# Reading the Interface Between a Minibinder and Archease

The surface of Archease covered by this binder centres on a helical stretch where acidic side chains lie beside leucine and isoleucine. Neighbouring strands and loops add both positive and negative charges. The binder, 70 residues long, meets this surface with two helices.

Target sequence: MNCVIPARKTAFGSKKILPQNSPNKRFPRTSPQAGLNTPGRTIEGYRFLEHTSDAHIEAWGPTLEGAFAHAAEGFYETMLNVRSVEPKNMDRLRVEGHDEKELLYDWLEALLLKFDIDRMVYSVFDITRISKESQPMKLEAKVRGEKYDRQKHGAKAEIKGVTYHEMQIERQRDSVTVRFILDL

Starting binder sequence: MSKAEEIAKTIRIIAQLSEKLERLGQEYYELLRNGSSPADLARIPKVEEQMKHIADSILHYVAKLKRQLE

This is the structural model for those sequences.
Amino acid sequence: MNCVIPARKTAFGSKKILPQNSPNKRFPRTSPQAGLNTPGRTIEGYRFLEHTSDAHIEAWGPTLEGAFAHAAEGFYETMLNVRSVEPKNMDRLRVEGHDEKELLYDWLEALLLKFDIDRMVYSVFDITRISKESQPMKLEAKVRGEKYDRQKHGAKAEIKGVTYHEMQIERQRDSVTVRFILDL
Amino acid sequence: MSKAEEIAKTIRIIAQLSEKLERLGQEYYELLRNGSSPADLARIPKVEEQMKHIADSILHYVAKLKRQLE
């Protein structure tokens, strides 16, 4: 599973974001497979969509849990080299939402806060349950990662927050797709 | 989540980030006052960077709170 990860970023400490893509794109392509526009899209994964200033991510899988897990991968790939994160420590996360969009927002926000407050980053996302029957909906997950280390994990973009702007959750017979924008 | 619950959650996040900023500020103060080893000196700019990021995050959530109160 080799991944070539072009980054859309200037030198890290400068706080500058590359105006477009360089050396080879703004953000890495979907998880390990680069964006072929074919019917052979993998059954699950994530990719970055074009956006002038923010990170616009699409993630998908056979289930809502799988799509949310790949959304988390895209979230971390925005800020660092997610493949460099060793899944050493396990944390349990619980979030709630009145609908699936709120649940996605709160899921990604919980990850952001673990980074901002605890300096934790993750690479394995086991969403063990999404309770769709309850009000509010609840999500439980076991996530694995380690303390952030800039030299080990790299530094791409800083994420200021998750937004509802243009957030989408689409269901098809055999897949769920989510799209969201991270404010950089 | 109700409007009131959303506001309460935003306020809690601001409080958590502020507590983190306070802890970083205390570490920063101690490093400036008492730090002398190469490790201490290398830590100073890292703490500064984290404090700046947390401050930006607090600003983000304060702006969110103001919108929620409109």

All structures and binding outcomes here are computed predictions, not measurements. Each mutant carries one or more swaps in the binder and is compared with the running best, initially the starting design.

## Both helices and the charged rim

How would you describe the impact of p.Met1Leu + p.Glu49Lys + p.Gln50Arg on binding?

Prediction: Strongly negative, most likely. In the starting binder, Met1 contacts target His98, Glu49 forms a salt bridge with target Arg150, and Gln50 rests against target Arg119. The mutant cannot be placed reliably on the target. New positive charges facing these arginines may be repelled, though no swap is tested separately.

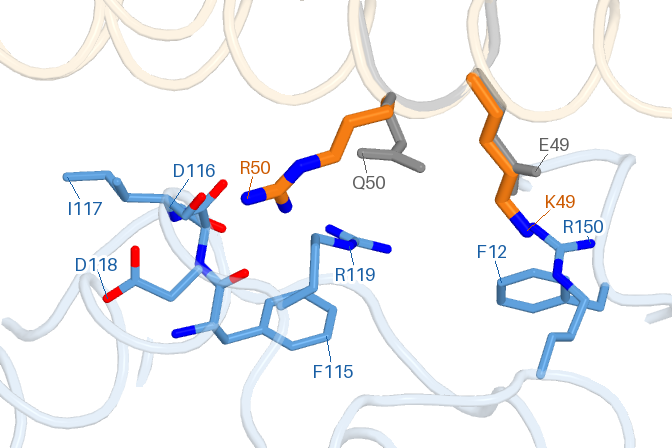
Binder swaps p.Glu49Lys + p.Gln50Arg near target Arg119 and Arg150, with old side chains gray, new ones orange and target residues blue. These views use one predicted model apiece and draw its polar contacts as dashes; the text counts only contacts that most of the models share.

Can you tell me whether p.Gln16Met affects how the binder binds the target?

Prediction: It doesn't appear to, so the starting design stays. Glutamine and methionine both lie against target Ile117, and making this contact less polar brings no evident gain.

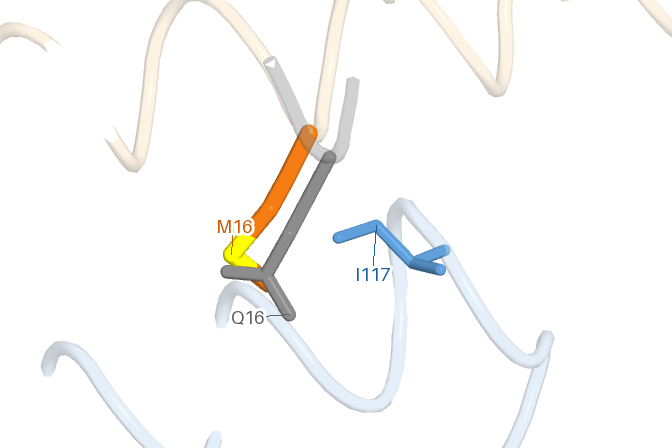
Binder swap p.Gln16Met beside target Ile117.

Does p.Lys64Arg undermine what the running best already does well?

Prediction: No, it keeps pace, but is not adopted. Like lysine, arginine forms a hydrogen bond with target Tyr105 and a salt bridge with target Glu109. Either long, positive side chain seems to serve.

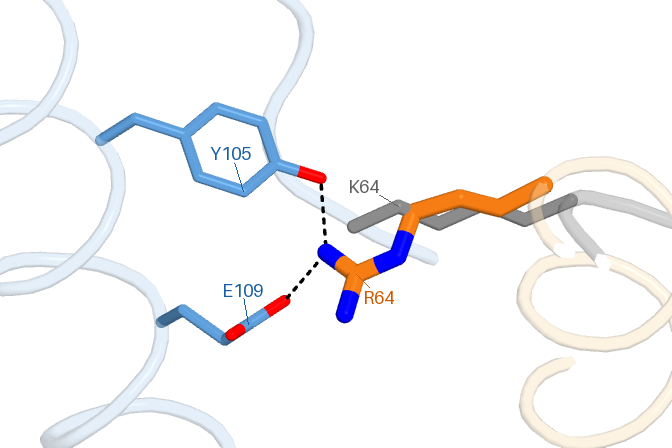
Binder swap p.Lys64Arg with target Tyr105 and Glu109.

Can you determine whether binding rises after p.Gln16Met + p.Lys46Glu + p.Gln50His?

Prediction: Yes, it is expected to rise, and this mutant becomes the running best. Binder His50 keeps glutamine's contact with target Arg119 and adds a hydrogen bond to the backbone of target Asp116, against which binder His53 now also settles. Binder Met16 stays on target Ile117, while position 46 has no lasting contact before or after. The new hydrogen bond is a plausible contributor, but its effect is not isolated.

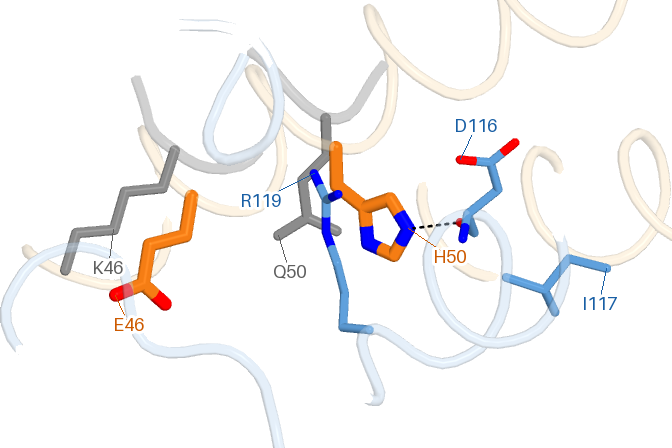
Binder swaps p.Lys46Glu + p.Gln50His, shown with target Asp116, Ile117 and Arg119.

What is the impact of p.Glu49His + p.His50Asn + p.Ser57Gln on binding?

Prediction: Very negative, most likely. In the running best, Glu49 pairs with target Arg150, while His50 and Ser57 form hydrogen bonds with target Asp116. No dependable bound arrangement emerges for the mutant. Changing the reach or charge of these polar anchors together may be more than the interface tolerates.

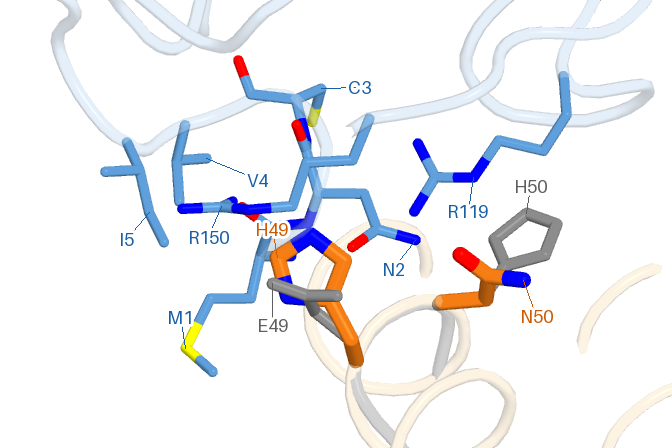
Binder swaps p.Glu49His + p.His50Asn near target Arg119 and Arg150.

## The connecting loop and the second helix

Does p.Ser36Thr affect how the binder holds the target?

Prediction: It doesn't appear to, and serine stays. Position 36 sits in the loop between the binder's helices, where neither residue makes a consistent target contact, so the extra methyl group presumably has little to act on.

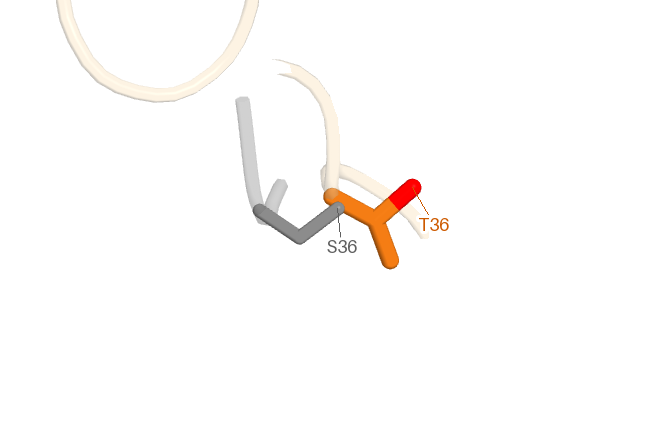
Binder swap p.Ser36Thr, with no target residue near enough to draw.

Does p.Glu49Phe undermine the running best's hold on the target?

Prediction: No, modelled binding keeps pace, and glutamate stays. The salt bridge to target Arg150 gives way to an aromatic ring lying against target Arg150 and Glu158, while binder His53 loses its packing against target Asp116. The new packing may roughly repay those losses.

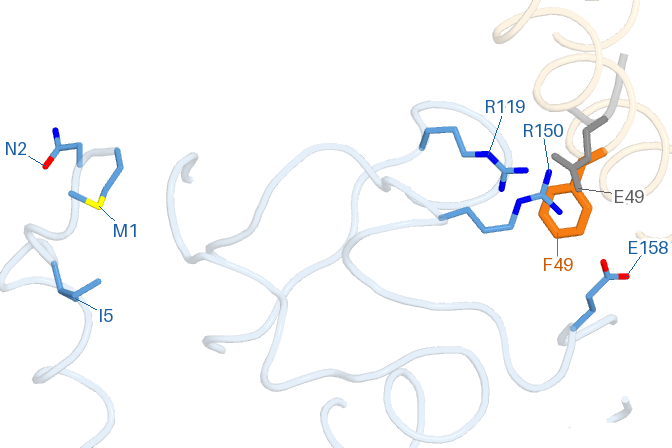
Binder swap p.Glu49Phe near target Arg119, Arg150 and Glu158.

Does binding rise after p.Leu32Val + p.Ile54Leu + p.Leu59Ala?

Prediction: Yes, computed binding rises, and all three swaps join the running best. Binder Ile54 only grazes target Asp116, whereas Leu54 sits against it, perhaps because leucine branches farther from the backbone. Binder positions 32, in the first helix, and 59, in the second, make no regular target contact in either form. They could still act through the fold, so the credit belongs to the set.

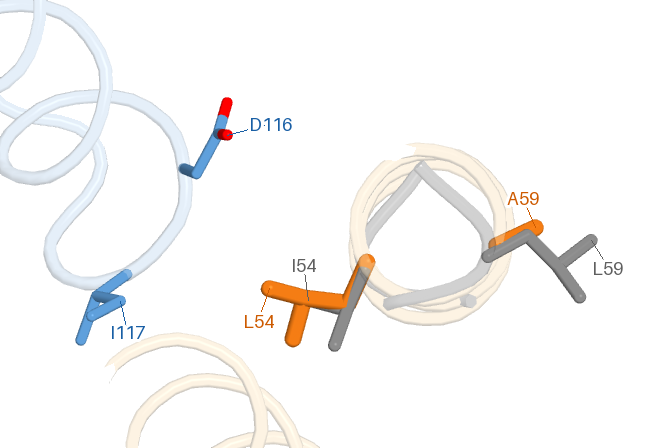
Binder swaps p.Ile54Leu + p.Leu59Ala, shown with target Asp116 and Ile117.

How would you describe the effect of p.His50Gln on binding?

Prediction: Negligible, most likely, so histidine stays. Glutamine still touches target Arg119 but drops the hydrogen bond to the target's Asp116 backbone, and binder Leu17 leaves target Ile117. In exchange, binder Lys20 bonds to the backbone of that isoleucine, binder Asp56 meets target Lys160, and binder His60 bonds to target Asp183. These gains may compensate, and the hydrogen bond from position 50 looks dispensable here.

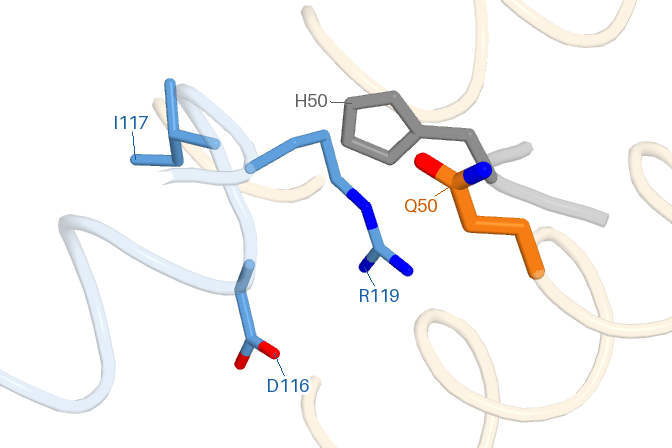
Binder swap p.His50Gln with target Asp116, Ile117 and Arg119.

## The hydrophobic patch and its neighbours

Can you tell whether p.Leu17Trp + p.Asp56Arg + p.His60Tyr affects binding?

Prediction: It seems to: predicted binding weakens sharply. Beforehand, binder Leu17 touches target Ile117, binder Asp56 lies near the similarly charged target Glu158, and binder His60 covers target Lys160 and Gly161. The mutant has no trustworthy placement from which to read contacts. Tryptophan's bulk is one possible cause, but this combination cannot assign blame.

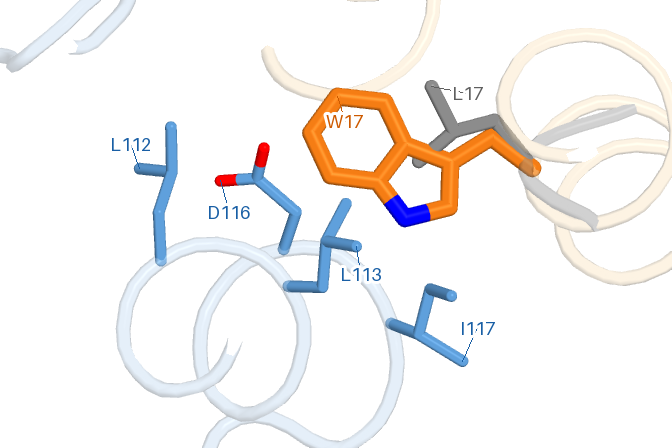
Binder swap p.Leu17Trp near target Leu112, Leu113, Asp116 and Ile117.

Does p.Ile13Leu + p.His50Asp + p.Ser57Lys undermine what the running best does well?

Prediction: Yes, it is expected to undermine it severely. Binder Leu13 retains the contact with target Leu113. Binder Asp50 trades its hydrogen bond to target Asp116 for a salt bridge with target Arg119. Binder Lys57 replaces serine's hydrogen bond to target Asp116 with a salt bridge and reaches the backbone of target Ile159 and Lys160. However, the binder shifts, parting its Glu49 from target Arg150 and its Leu54 from target Asp116. Accommodating the new charge pairs may cost more than they return.

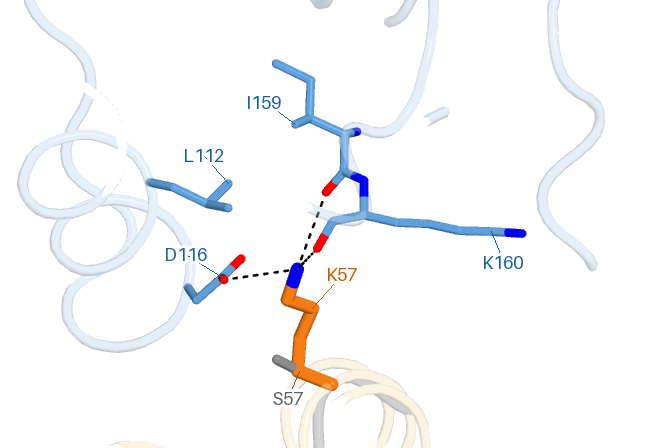
Binder swap p.Ser57Lys among target Leu112, Asp116, Ile159 and Lys160.

Can you determine whether binding rises after p.Lys20Trp?

Prediction: No, it is predicted to fall. Tryptophan leans on target Ile117 from the first helix, as lysine does, but the binder changes position. The rigid ring may fit less easily than a flexible chain.

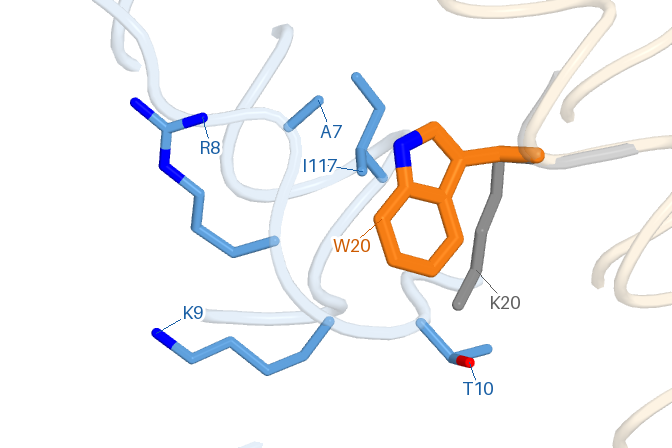
Binder swap p.Lys20Trp near target Ile117 and target Ala7 through Thr10.

What impact does p.Ile13Val + p.Leu17Phe + p.Lys20Arg have on binding?

Prediction: A strongly negative one, most likely. Binder Phe17 spreads from target Ile117 onto target Leu113 and Asp116, and binder Arg20 adds a hydrogen bond to the target's Ile117 backbone. The second helix gains contacts too. Yet the shorter binder Val13 only brushes target Leu113 and Glu109, and binder Lys9 loses its salt bridge to that glutamate. Those losses may outweigh the gains.

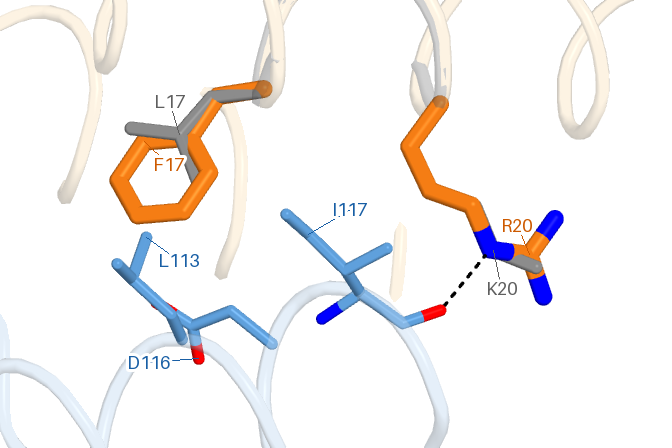
Binder swaps p.Leu17Phe + p.Lys20Arg with target Leu113, Asp116 and Ile117.

Does p.Leu17Glu affect how the binder binds the target?

Prediction: It seems to: modelled binding weakens greatly. Leucine makes a nonpolar contact with target Ile117, whereas the glutamate mutant finds no convincing bound position. A carboxylate is probably costly to bury here, especially near the negative charge of target Asp116.

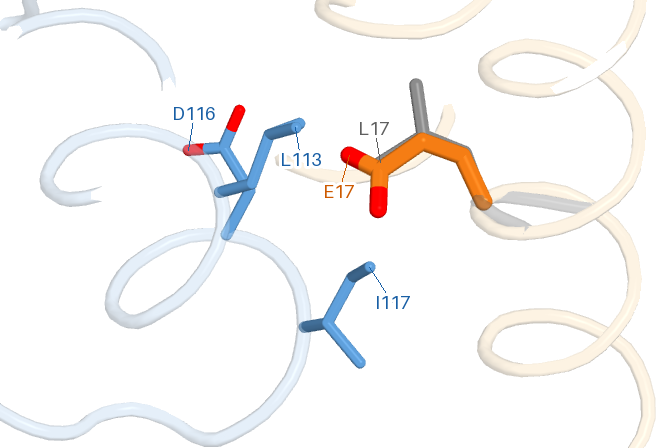
Binder swap p.Leu17Glu near target Leu113, Asp116 and Ile117.

Does p.Ile13Tyr undercut the running best's grip on the target?

Prediction: Yes, it is expected to undercut it. Tyrosine keeps isoleucine's contact with target Leu113 and extends to target Glu109. Binder Leu17 also reaches target Leu113, and binder Lys64 gains a salt bridge with target Glu109. These added contacts do not explain the decline.

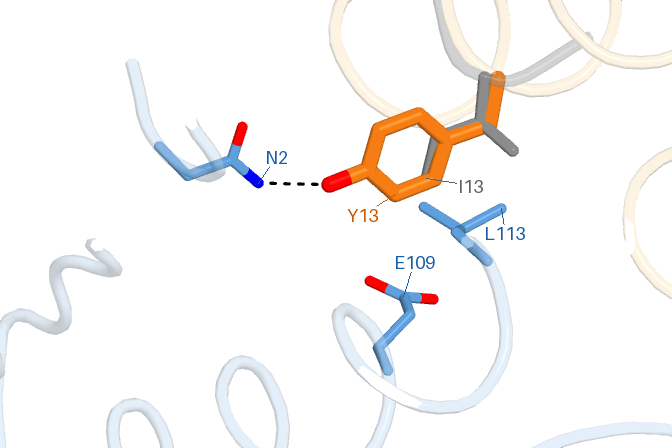
Binder swap p.Ile13Tyr beside target Glu109 and Leu113.

## The second helix and the target's strands

Does binding rise after p.Leu54Tyr?

Prediction: No, computed binding falls steeply. Leucine fits against target Asp116, but with tyrosine the complex cannot be modelled with confidence. Since isoleucine and leucine are both accommodated, the larger ring probably crowds this spot.

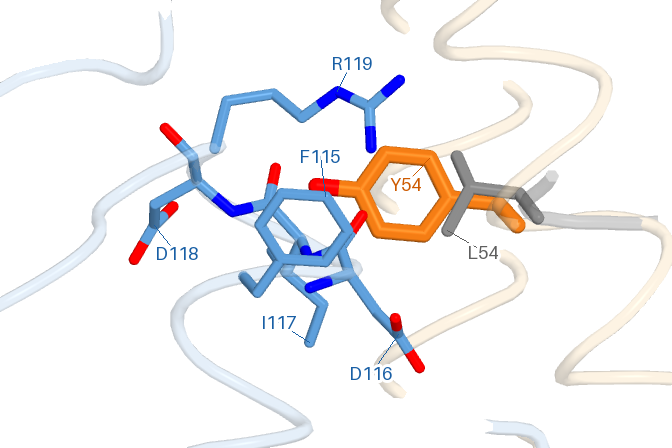
Binder swap p.Leu54Tyr near target Phe115 through Arg119.

How would you describe the impact of p.His60Tyr on binding?

Prediction: Positive, most likely, and this mutant becomes the running best. Tyrosine preserves histidine's contacts with target Lys160 and Gly161 and adds packing and a hydrogen bond with target Asp183. The binder shifts, and its Glu49 loses the salt bridge to target Arg150, but the longer, hydroxyl-tipped side chain apparently more than compensates. This suggests that the earlier setback involving p.His60Tyr arises from its companion swaps or their combination.

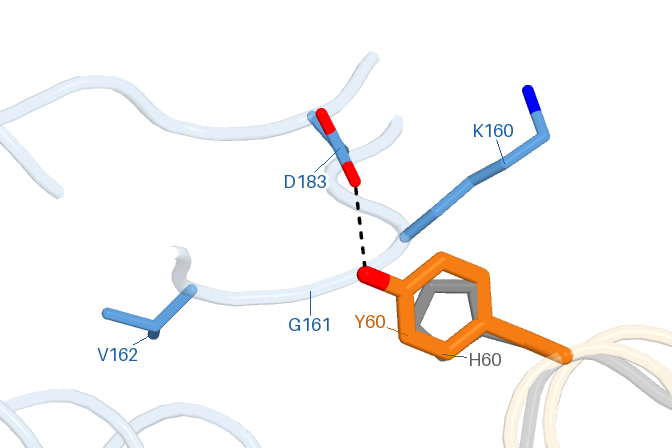
Binder swap p.His60Tyr with target Lys160, Gly161, Val162 and Asp183.

## The whole interface

The overall best design carries p.Gln16Met + p.Leu32Val + p.Lys46Glu + p.Gln50His + p.Ile54Leu + p.Leu59Ala + p.His60Tyr. It is predicted to bind far better than the starting design, with a confidently modelled interface.

Final binder sequence: MSKAEEIAKTIRIIAMLSEKLERLGQEYYELVRNGSSPADLARIPEVEEHMKHLADSIAYYVAKLKRQLE

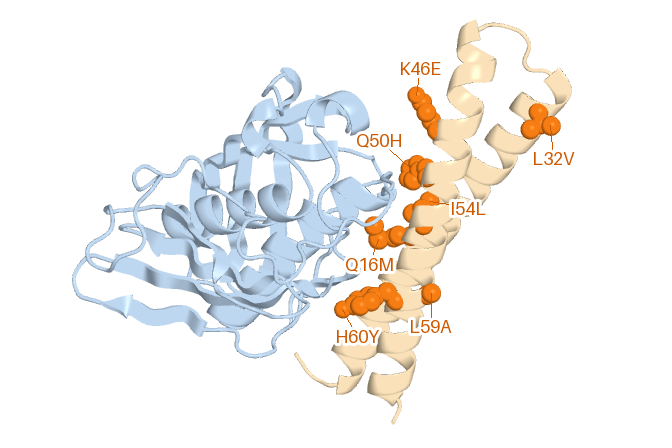
The final complex, with the target pale blue, the binder pale orange and side chains that differ from the start as orange spheres.

On the binder's first helix, the predictions favor medium-sized aliphatic residues, Ile13 and Leu17, against target Leu113 and Ile117. Flexible side chains flank them: methionine or glutamine at 16, lysine at 20, and Lys9 paired with target Asp106.

On the second helix, they favor hydrogen bonds to target Asp116 from binder His53, Ser57 and His50, although glutamine does about as well at 50. Leucine suits binder position 54, even though it has no clear target contact in the final model. Binder Tyr60, reaching target Asp183, is the only improvement traced to a single swap. Binder Tyr61 and Lys64 add hydrogen bonds to target Glu109 and Tyr105 respectively, with arginine tolerated at 64.

The predictions disfavor a negative charge at binder position 17, tyrosine at 13 or 54, and tryptophan at 20. Aromatics at 17, paired positive charges at 49 and 50, and long side chains at 57 are also suspect, though tested only in combinations. Above all, they favor side chains that fit the available space, since extra contacts alone do not reliably improve predicted binding.